Biochemist: Which surface of the target does this binder cover?

Structural biologist: A short, largely hydrophobic helix on a DUF192 domain-containing protein, along with neighboring strands and loops bearing several arginines. The partner is a helical minibinder of 84 residues. The structures are computed, as is every verdict on whether a mutation helps, hurts or preserves binding; nothing is measured.

Biochemist: Here is the target: MARPRAVHERTGKVLAEELEVPRTIFGRGIGLMFRRELEPGRGMWINPCEGGSITMVFMRFAIDAVFLDRNERVKKVYTRLPPWWGVVWFVWGAQSVLELPAGSTADMDLQAGDQIRIA

And the starting binder, our current lead: NLYPSFDEMREIARRFGEALRTGDHDELKRLYNRLMGYDPDDDNDFIDLYGPDGIEAIYAMLSPFAFNPEARARFEAFASAFAN

The predicted pose of the binder on its target:
């Protein structure tokens, strides 16, 4: 089964070439915890992410987080969430989140409402 | 499957521990894929992605979870509240 990619529709830029999509509650809870690193072009799509919340506890590296609504439109972007100390509380309307290497969103001009294509 | 059953988690944890003791890296990869809900034959470098410390940490989370119902309940509450 091929891992999906994420493309920012308005700009055509690729946010991730290969997304891991954990399908168990255990997998979504673990997420990227304990990983050594996350290579450029990789990422994880946590779907669902009902609370619209992230903790960076047990993380070894920083990430960029892109929260998406039910139509995979951008709700909010957090850049360079620090390992261990980063936390996001209650992104309203979020259904899922893309967790990407820190810096992945730097030149994307991501705006609320922008369509992300995940396929 | 959104939820491995309690019995399934116990079995995964037991097999994970055995695979760690015997160095059965293929079994560790298969069990990891089951835990995450990935394709059973997902071609990943599980051992390299985590290194020995990361693999031990995964097992440490599994061990109390599978053998201690209170630990499972705490993890499930945590996982429901936060993405990681």

We begin with Y38E. The binder's loop residue Tyr38 lies against target Glu20, Val21 and Pro22, and hydrogen-bonds to Glu20. Is the variant an upgrade or a downgrade?

Structural biologist: A large predicted downgrade. Glu38 only grazes target Val21 and Arg23, and binder Asp42 loses its salt bridge to target Arg3. Probably the ring's packing is missed, and a negative charge sits poorly near Glu20.

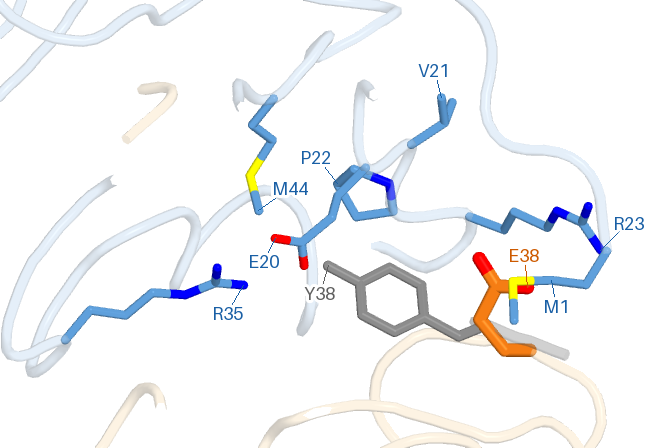
Y38E, with the old side chain gray, the new one orange, and target residues including Glu20, Val21 and Pro22 blue. These views use one predicted model apiece and draw its polar contacts as dashes; the text follows the consensus of the predictions, so the two can differ.

Biochemist: The binder's terminal Asn84 touches target Met33 and hydrogen-bonds to the Thr55 backbone. Is N84Y expected to increase affinity?

Structural biologist: No; little change is expected. Tyr84 has no stable target contact, while binder Ile58 picks up target Phe34, which may offset the loss.

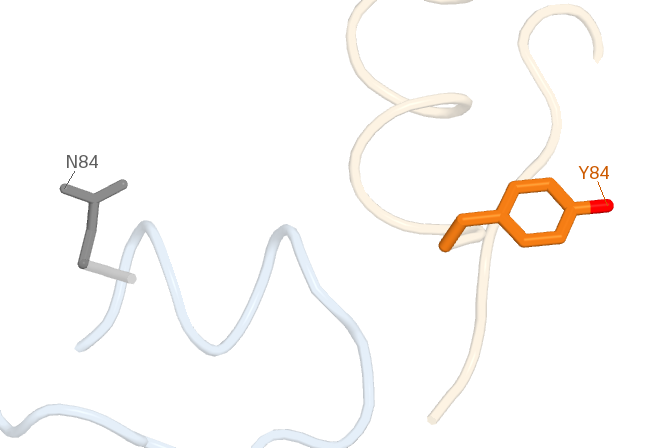
N84Y, with the old binder overlaid on the new pose and no target residue near enough to draw.

Biochemist: Asp48, in binder helix 3, just brushes target Arg36. What does D48Y do to binding?

Structural biologist: Nothing notable; predicted binding holds steady. Tyr48 hydrogen-bonds to Arg36 through its backbone, so the ring itself seems to add little.

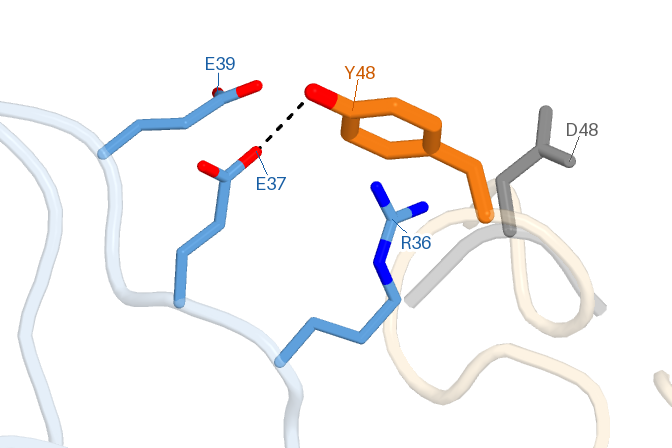
D48Y beside target Arg36, Glu37 and Glu39.

Biochemist: The next step is Y3E. Tyr3, in the binder's opening loop, rests on target Ile25. Upgrade or downgrade?

Structural biologist: A large predicted upgrade, and this becomes the current lead. Glu3 contacts target Thr24 and Ile25 and hydrogen-bonds to the Ile25 backbone. Binder Glu76 also reaches Ile25, although binder Met9 leaves target Phe26. The carboxylate plausibly caps the start of the target helix, where backbone amides need acceptors.

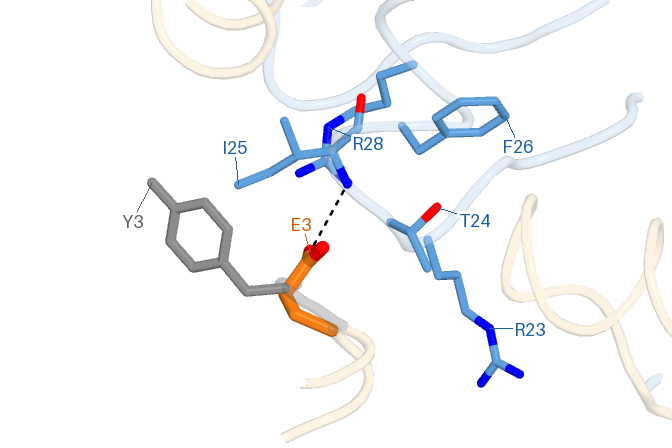
Y3E with target Arg23, Thr24, Ile25, Phe26 and Arg28.

Biochemist: With Glu3 in place, binder Asp48 still only skims target Arg36. Should D48E raise affinity?

Structural biologist: No change is expected. Glu48 skims Arg36 too, so the extra length apparently buys nothing. A contact gained between binder Leu62 and target Phe26 makes no evident difference.

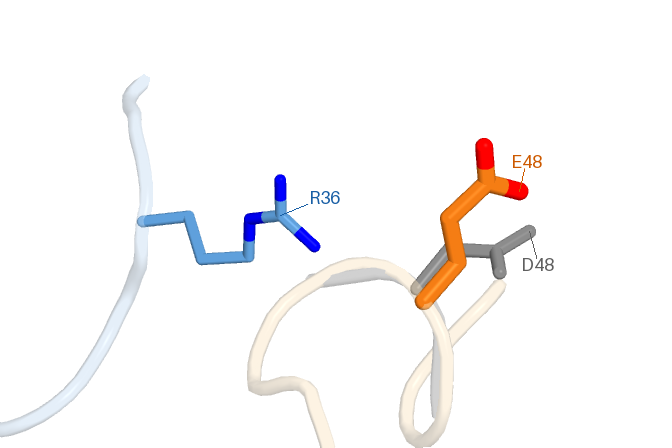
D48E next to target Arg36.

Biochemist: Ala83, in the binder's tail, touches target Ile46 and makes backbone hydrogen bonds with Ser53 and Thr55. What does A83P do?

Structural biologist: Modelled binding stays level. Yet Pro83 keeps no steady target contact, and binder Met36 and Phe75 lose links to target Thr24 and Ile30, respectively. Proline lacks the amide hydrogen for backbone pairing; the contacts don't explain why it is tolerated.

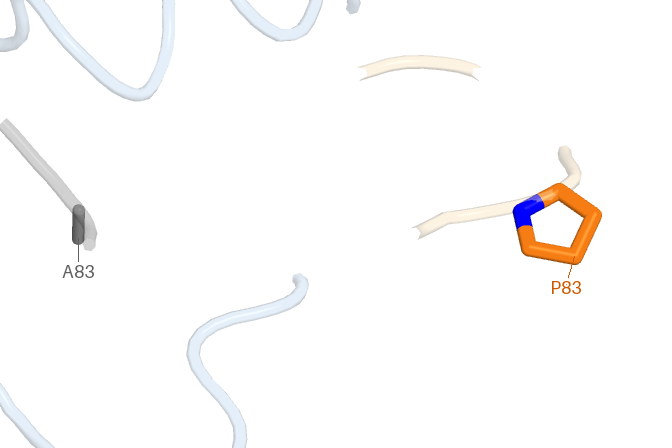
A83P, with the old binder superimposed on the new pose and no target residue within drawing range.

Biochemist: Phe65, in binder helix 4, sits against target Phe26. Is F65Y a move up or down?

Structural biologist: Far up, by prediction, making Y3E/F65Y the current lead. Tyr65 still meets Phe26, now joined by binder Met61 and Leu62, while binder Met36 loses its backbone bond to target Thr24. The hydroxyl has no evident target partner, so the benefit may come from better packing around Phe26.

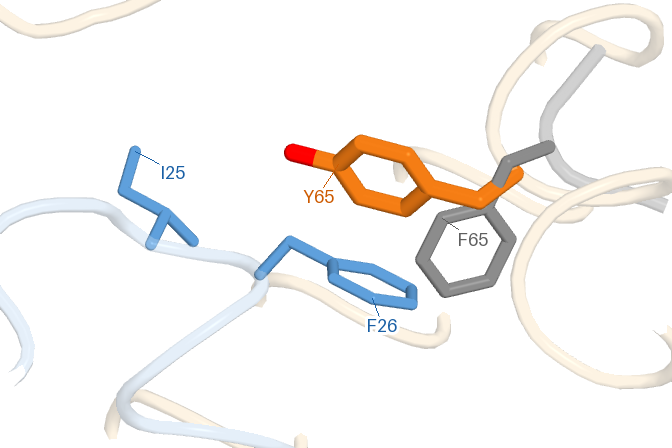
F65Y with target Ile25 and Phe26.

Biochemist: In this lead, binder Asn84 hydrogen-bonds to the backbones of target Gly29 and Leu32 and touches Met33. Is N84Q expected to bind more tightly?

Structural biologist: No, about equally in the prediction. Gln84 keeps Leu32 and Met33 and exchanges the Gly29 bond for packing against target Thr55, seemingly an even trade.

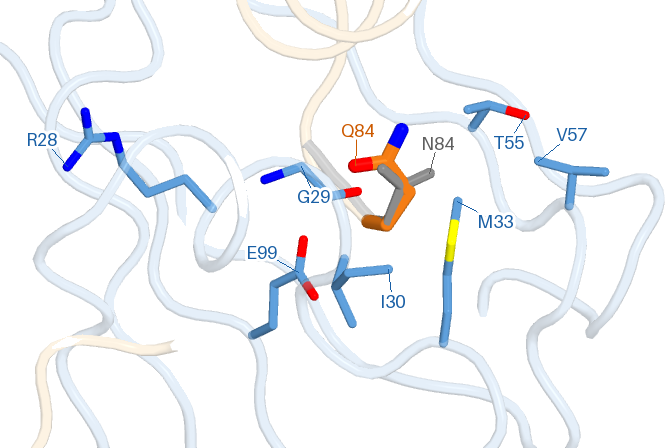
N84Q among target residues including Gly29, Met33 and Thr55.

Biochemist: Met36, in binder helix 2, pairs its backbone with target Arg23 and covers Gly27. How does M36F affect binding?

Structural biologist: Computed binding hardly moves. Phe36 retains both contacts and adds target Phe26 and Ile30. Either hydrophobic side chain appears to fill this space adequately.

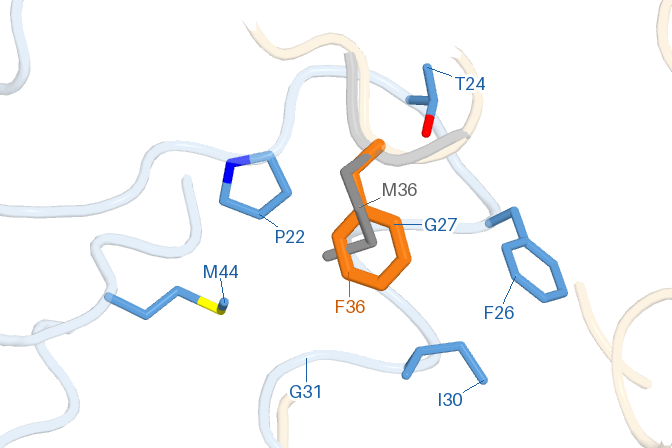
M36F near target Phe26, Gly27 and Ile30.

Biochemist: Now N84Y on the current lead, where binder Asn84 engages target Gly29, Leu32 and Met33. Upgrade or downgrade?

Structural biologist: A predicted downgrade. Tyr84 merely grazes target Arg28 and Ile46, and binder Phe78 loses Met33. The same mutation is neutral in the starting binder, perhaps because Asn84 is less firmly anchored there and has less to lose.

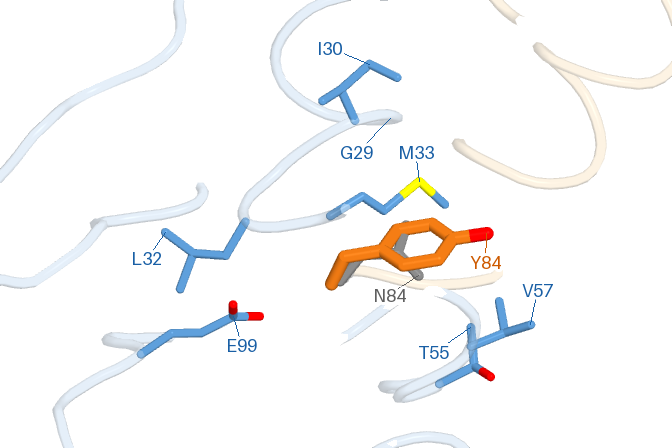
N84Y with target Gly29, Leu32, Met33 and Thr55.

Biochemist: Back to binder Tyr38, lying along target Glu20, Val21 and Pro22. Would Y38W increase affinity?

Structural biologist: No; it is expected to stay similar. Trp38 packs against Glu20 and Val21 and hydrogen-bonds to the Val21 backbone. Elsewhere, binder Asp45 gains a salt bridge to target Arg42 as binder Asp42 loses its own to target Arg3. Set beside Y38E, this suggests that an aromatic ring is what counts.

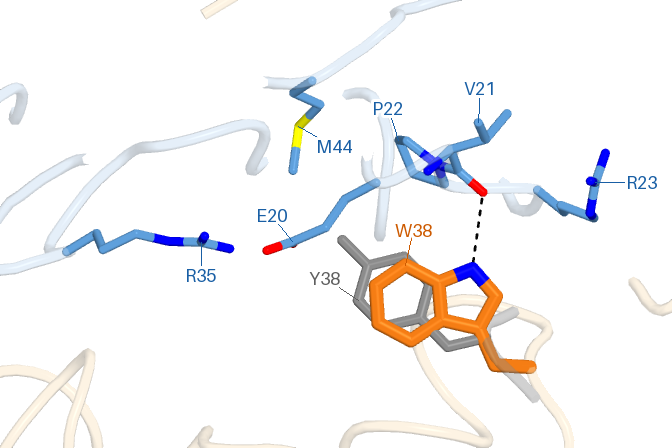
Y38W alongside target Glu20, Val21, Pro22 and Arg23.

Biochemist: The binder's neighboring Asp39 hydrogen-bonds to the backbone of target Met1. What does D39G do?

Structural biologist: Nothing notable to predicted binding. Gly39 has no lasting target contact, but a bond to a presumably mobile chain end may be worth little.

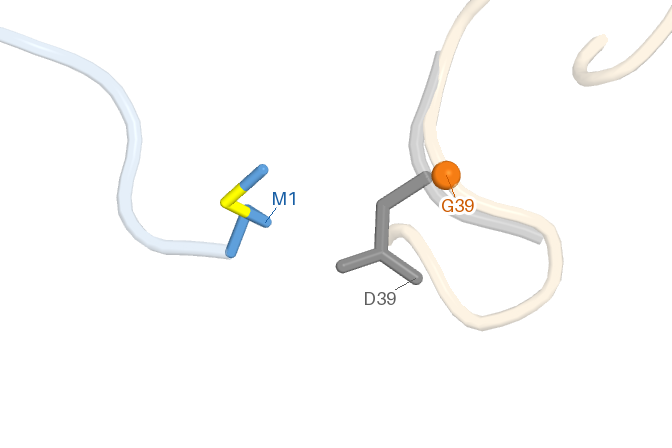
D39G near target Met1.

Biochemist: Tyr50, in binder helix 3, leans on target Phe34 and Arg35 and hydrogen-bonds to the latter. Is Y50Q better or worse?

Structural biologist: Neither; a sideways move in the model. Gln50 gives up Phe34 but still lies against Arg35 and bonds to its backbone, which may be enough.

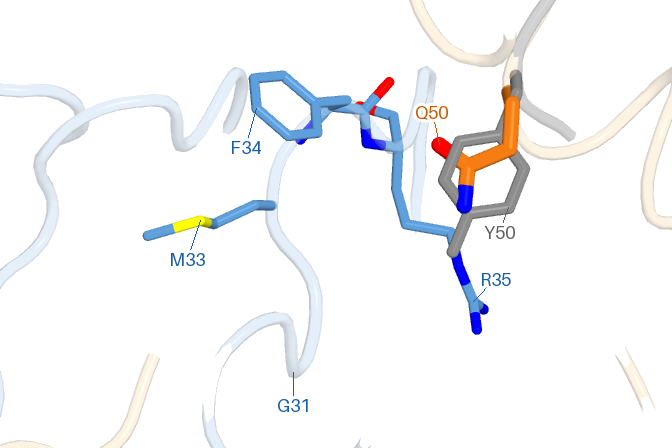
Y50Q with target Met33, Phe34 and Arg35.

Biochemist: Binder Glu3 contacts target Thr24 and Ile25 and bonds to the Ile25 backbone. Is E3R expected to increase affinity?

Structural biologist: No; a decrease is expected. The arginine touches Ile25 without that bond, and binder Met61 loses target Phe26, although the binder's first two residues gain contacts. Of tyrosine, glutamate and arginine, only glutamate makes the backbone bond, which supports the capping idea.

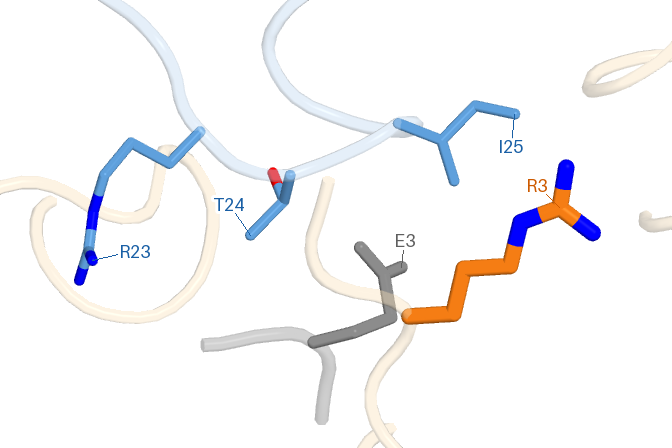
E3R beside target Arg23, Thr24 and Ile25.

Biochemist: Phe82, in the binder's tail, nestles against target Ser53, Ile54, Thr55 and Trp89. What does F82M do to binding?

Structural biologist: It is predicted to hold steady. Met82 reaches the same residues, so hydrophobic bulk seems sufficient without a ring.

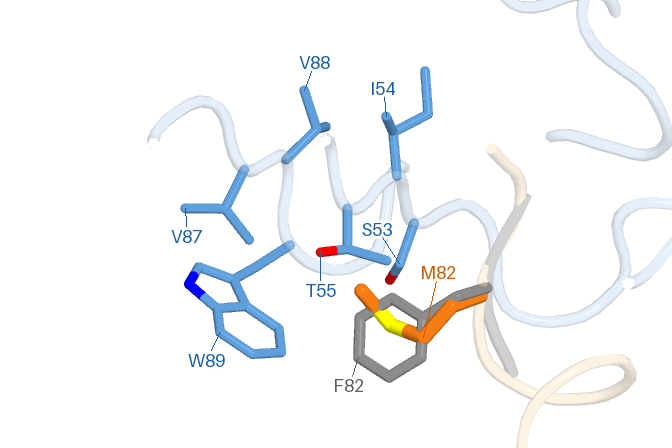
F82M with target Ser53, Ile54, Thr55 and Trp89.

Biochemist: Gly51, in a binder loop, scarcely reaches target Arg36. Is G51D an upgrade or a downgrade?

Structural biologist: Neither, as computed. Asp51 forms salt bridges with target Arg36 and Arg60, binder Phe46 gains target Glu20, and binder Asp39 releases target Met1. The cost of stripping water from the charges may cancel their attraction.

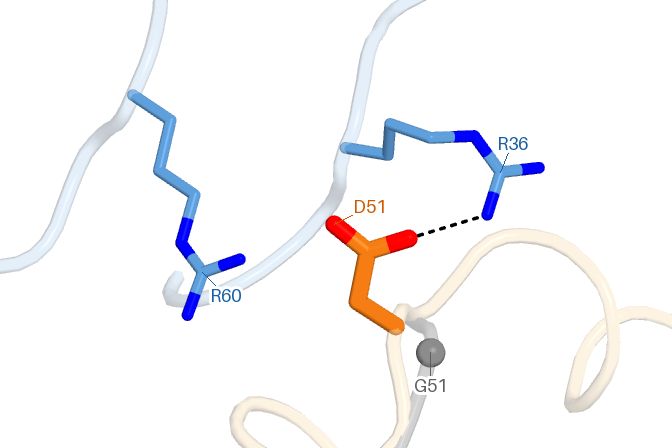
G51D with target Arg36 and Arg60.

Biochemist: Which design comes out best overall?

Structural biologist: Y3E/F65Y, with far better predicted binding than the start and a confidently modelled interface. No other mutation is carried forward.

Its sequence is: NLEPSFDEMREIARRFGEALRTGDHDELKRLYNRLMGYDPDDDNDFIDLYGPDGIEAIYAMLSPYAFNPEARARFEAFASAFAN

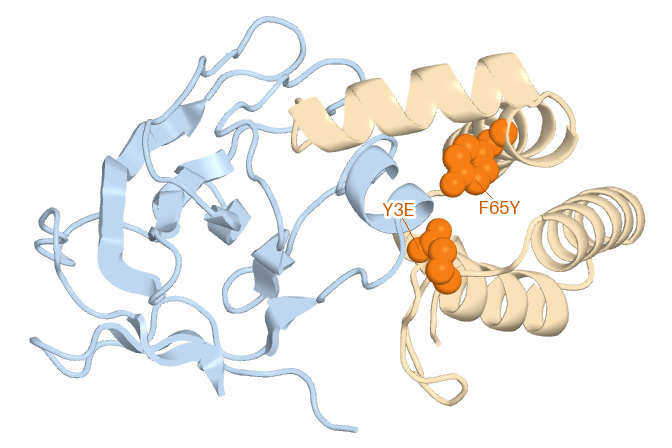
The final complex, with the target pale blue, the binder pale orange and the Y3E/F65Y side chains as orange spheres.

Biochemist: So what does this target want from a binder?

Structural biologist: The predictions favor glutamate at binder position 3, accepting a hydrogen bond from the target's Ile25 backbone, and tyrosine at 65, joining binder Met61, Leu62 and Phe75 around target Phe26. They favor an aromatic residue at 38, tyrosine or tryptophan, over target Glu20 and Val21, and an amide at 84, asparagine or glutamine, beside target Met33. Methionine and phenylalanine serve equally at binder positions 36 and 82.

They argue against glutamate at 38, arginine at 3 and, in the best design, tyrosine at 84. The mutations at binder positions 39, 48, 50, 51 and 83 leave predicted binding about level, even when they add salt bridges, so extra contacts alone are a poor guide.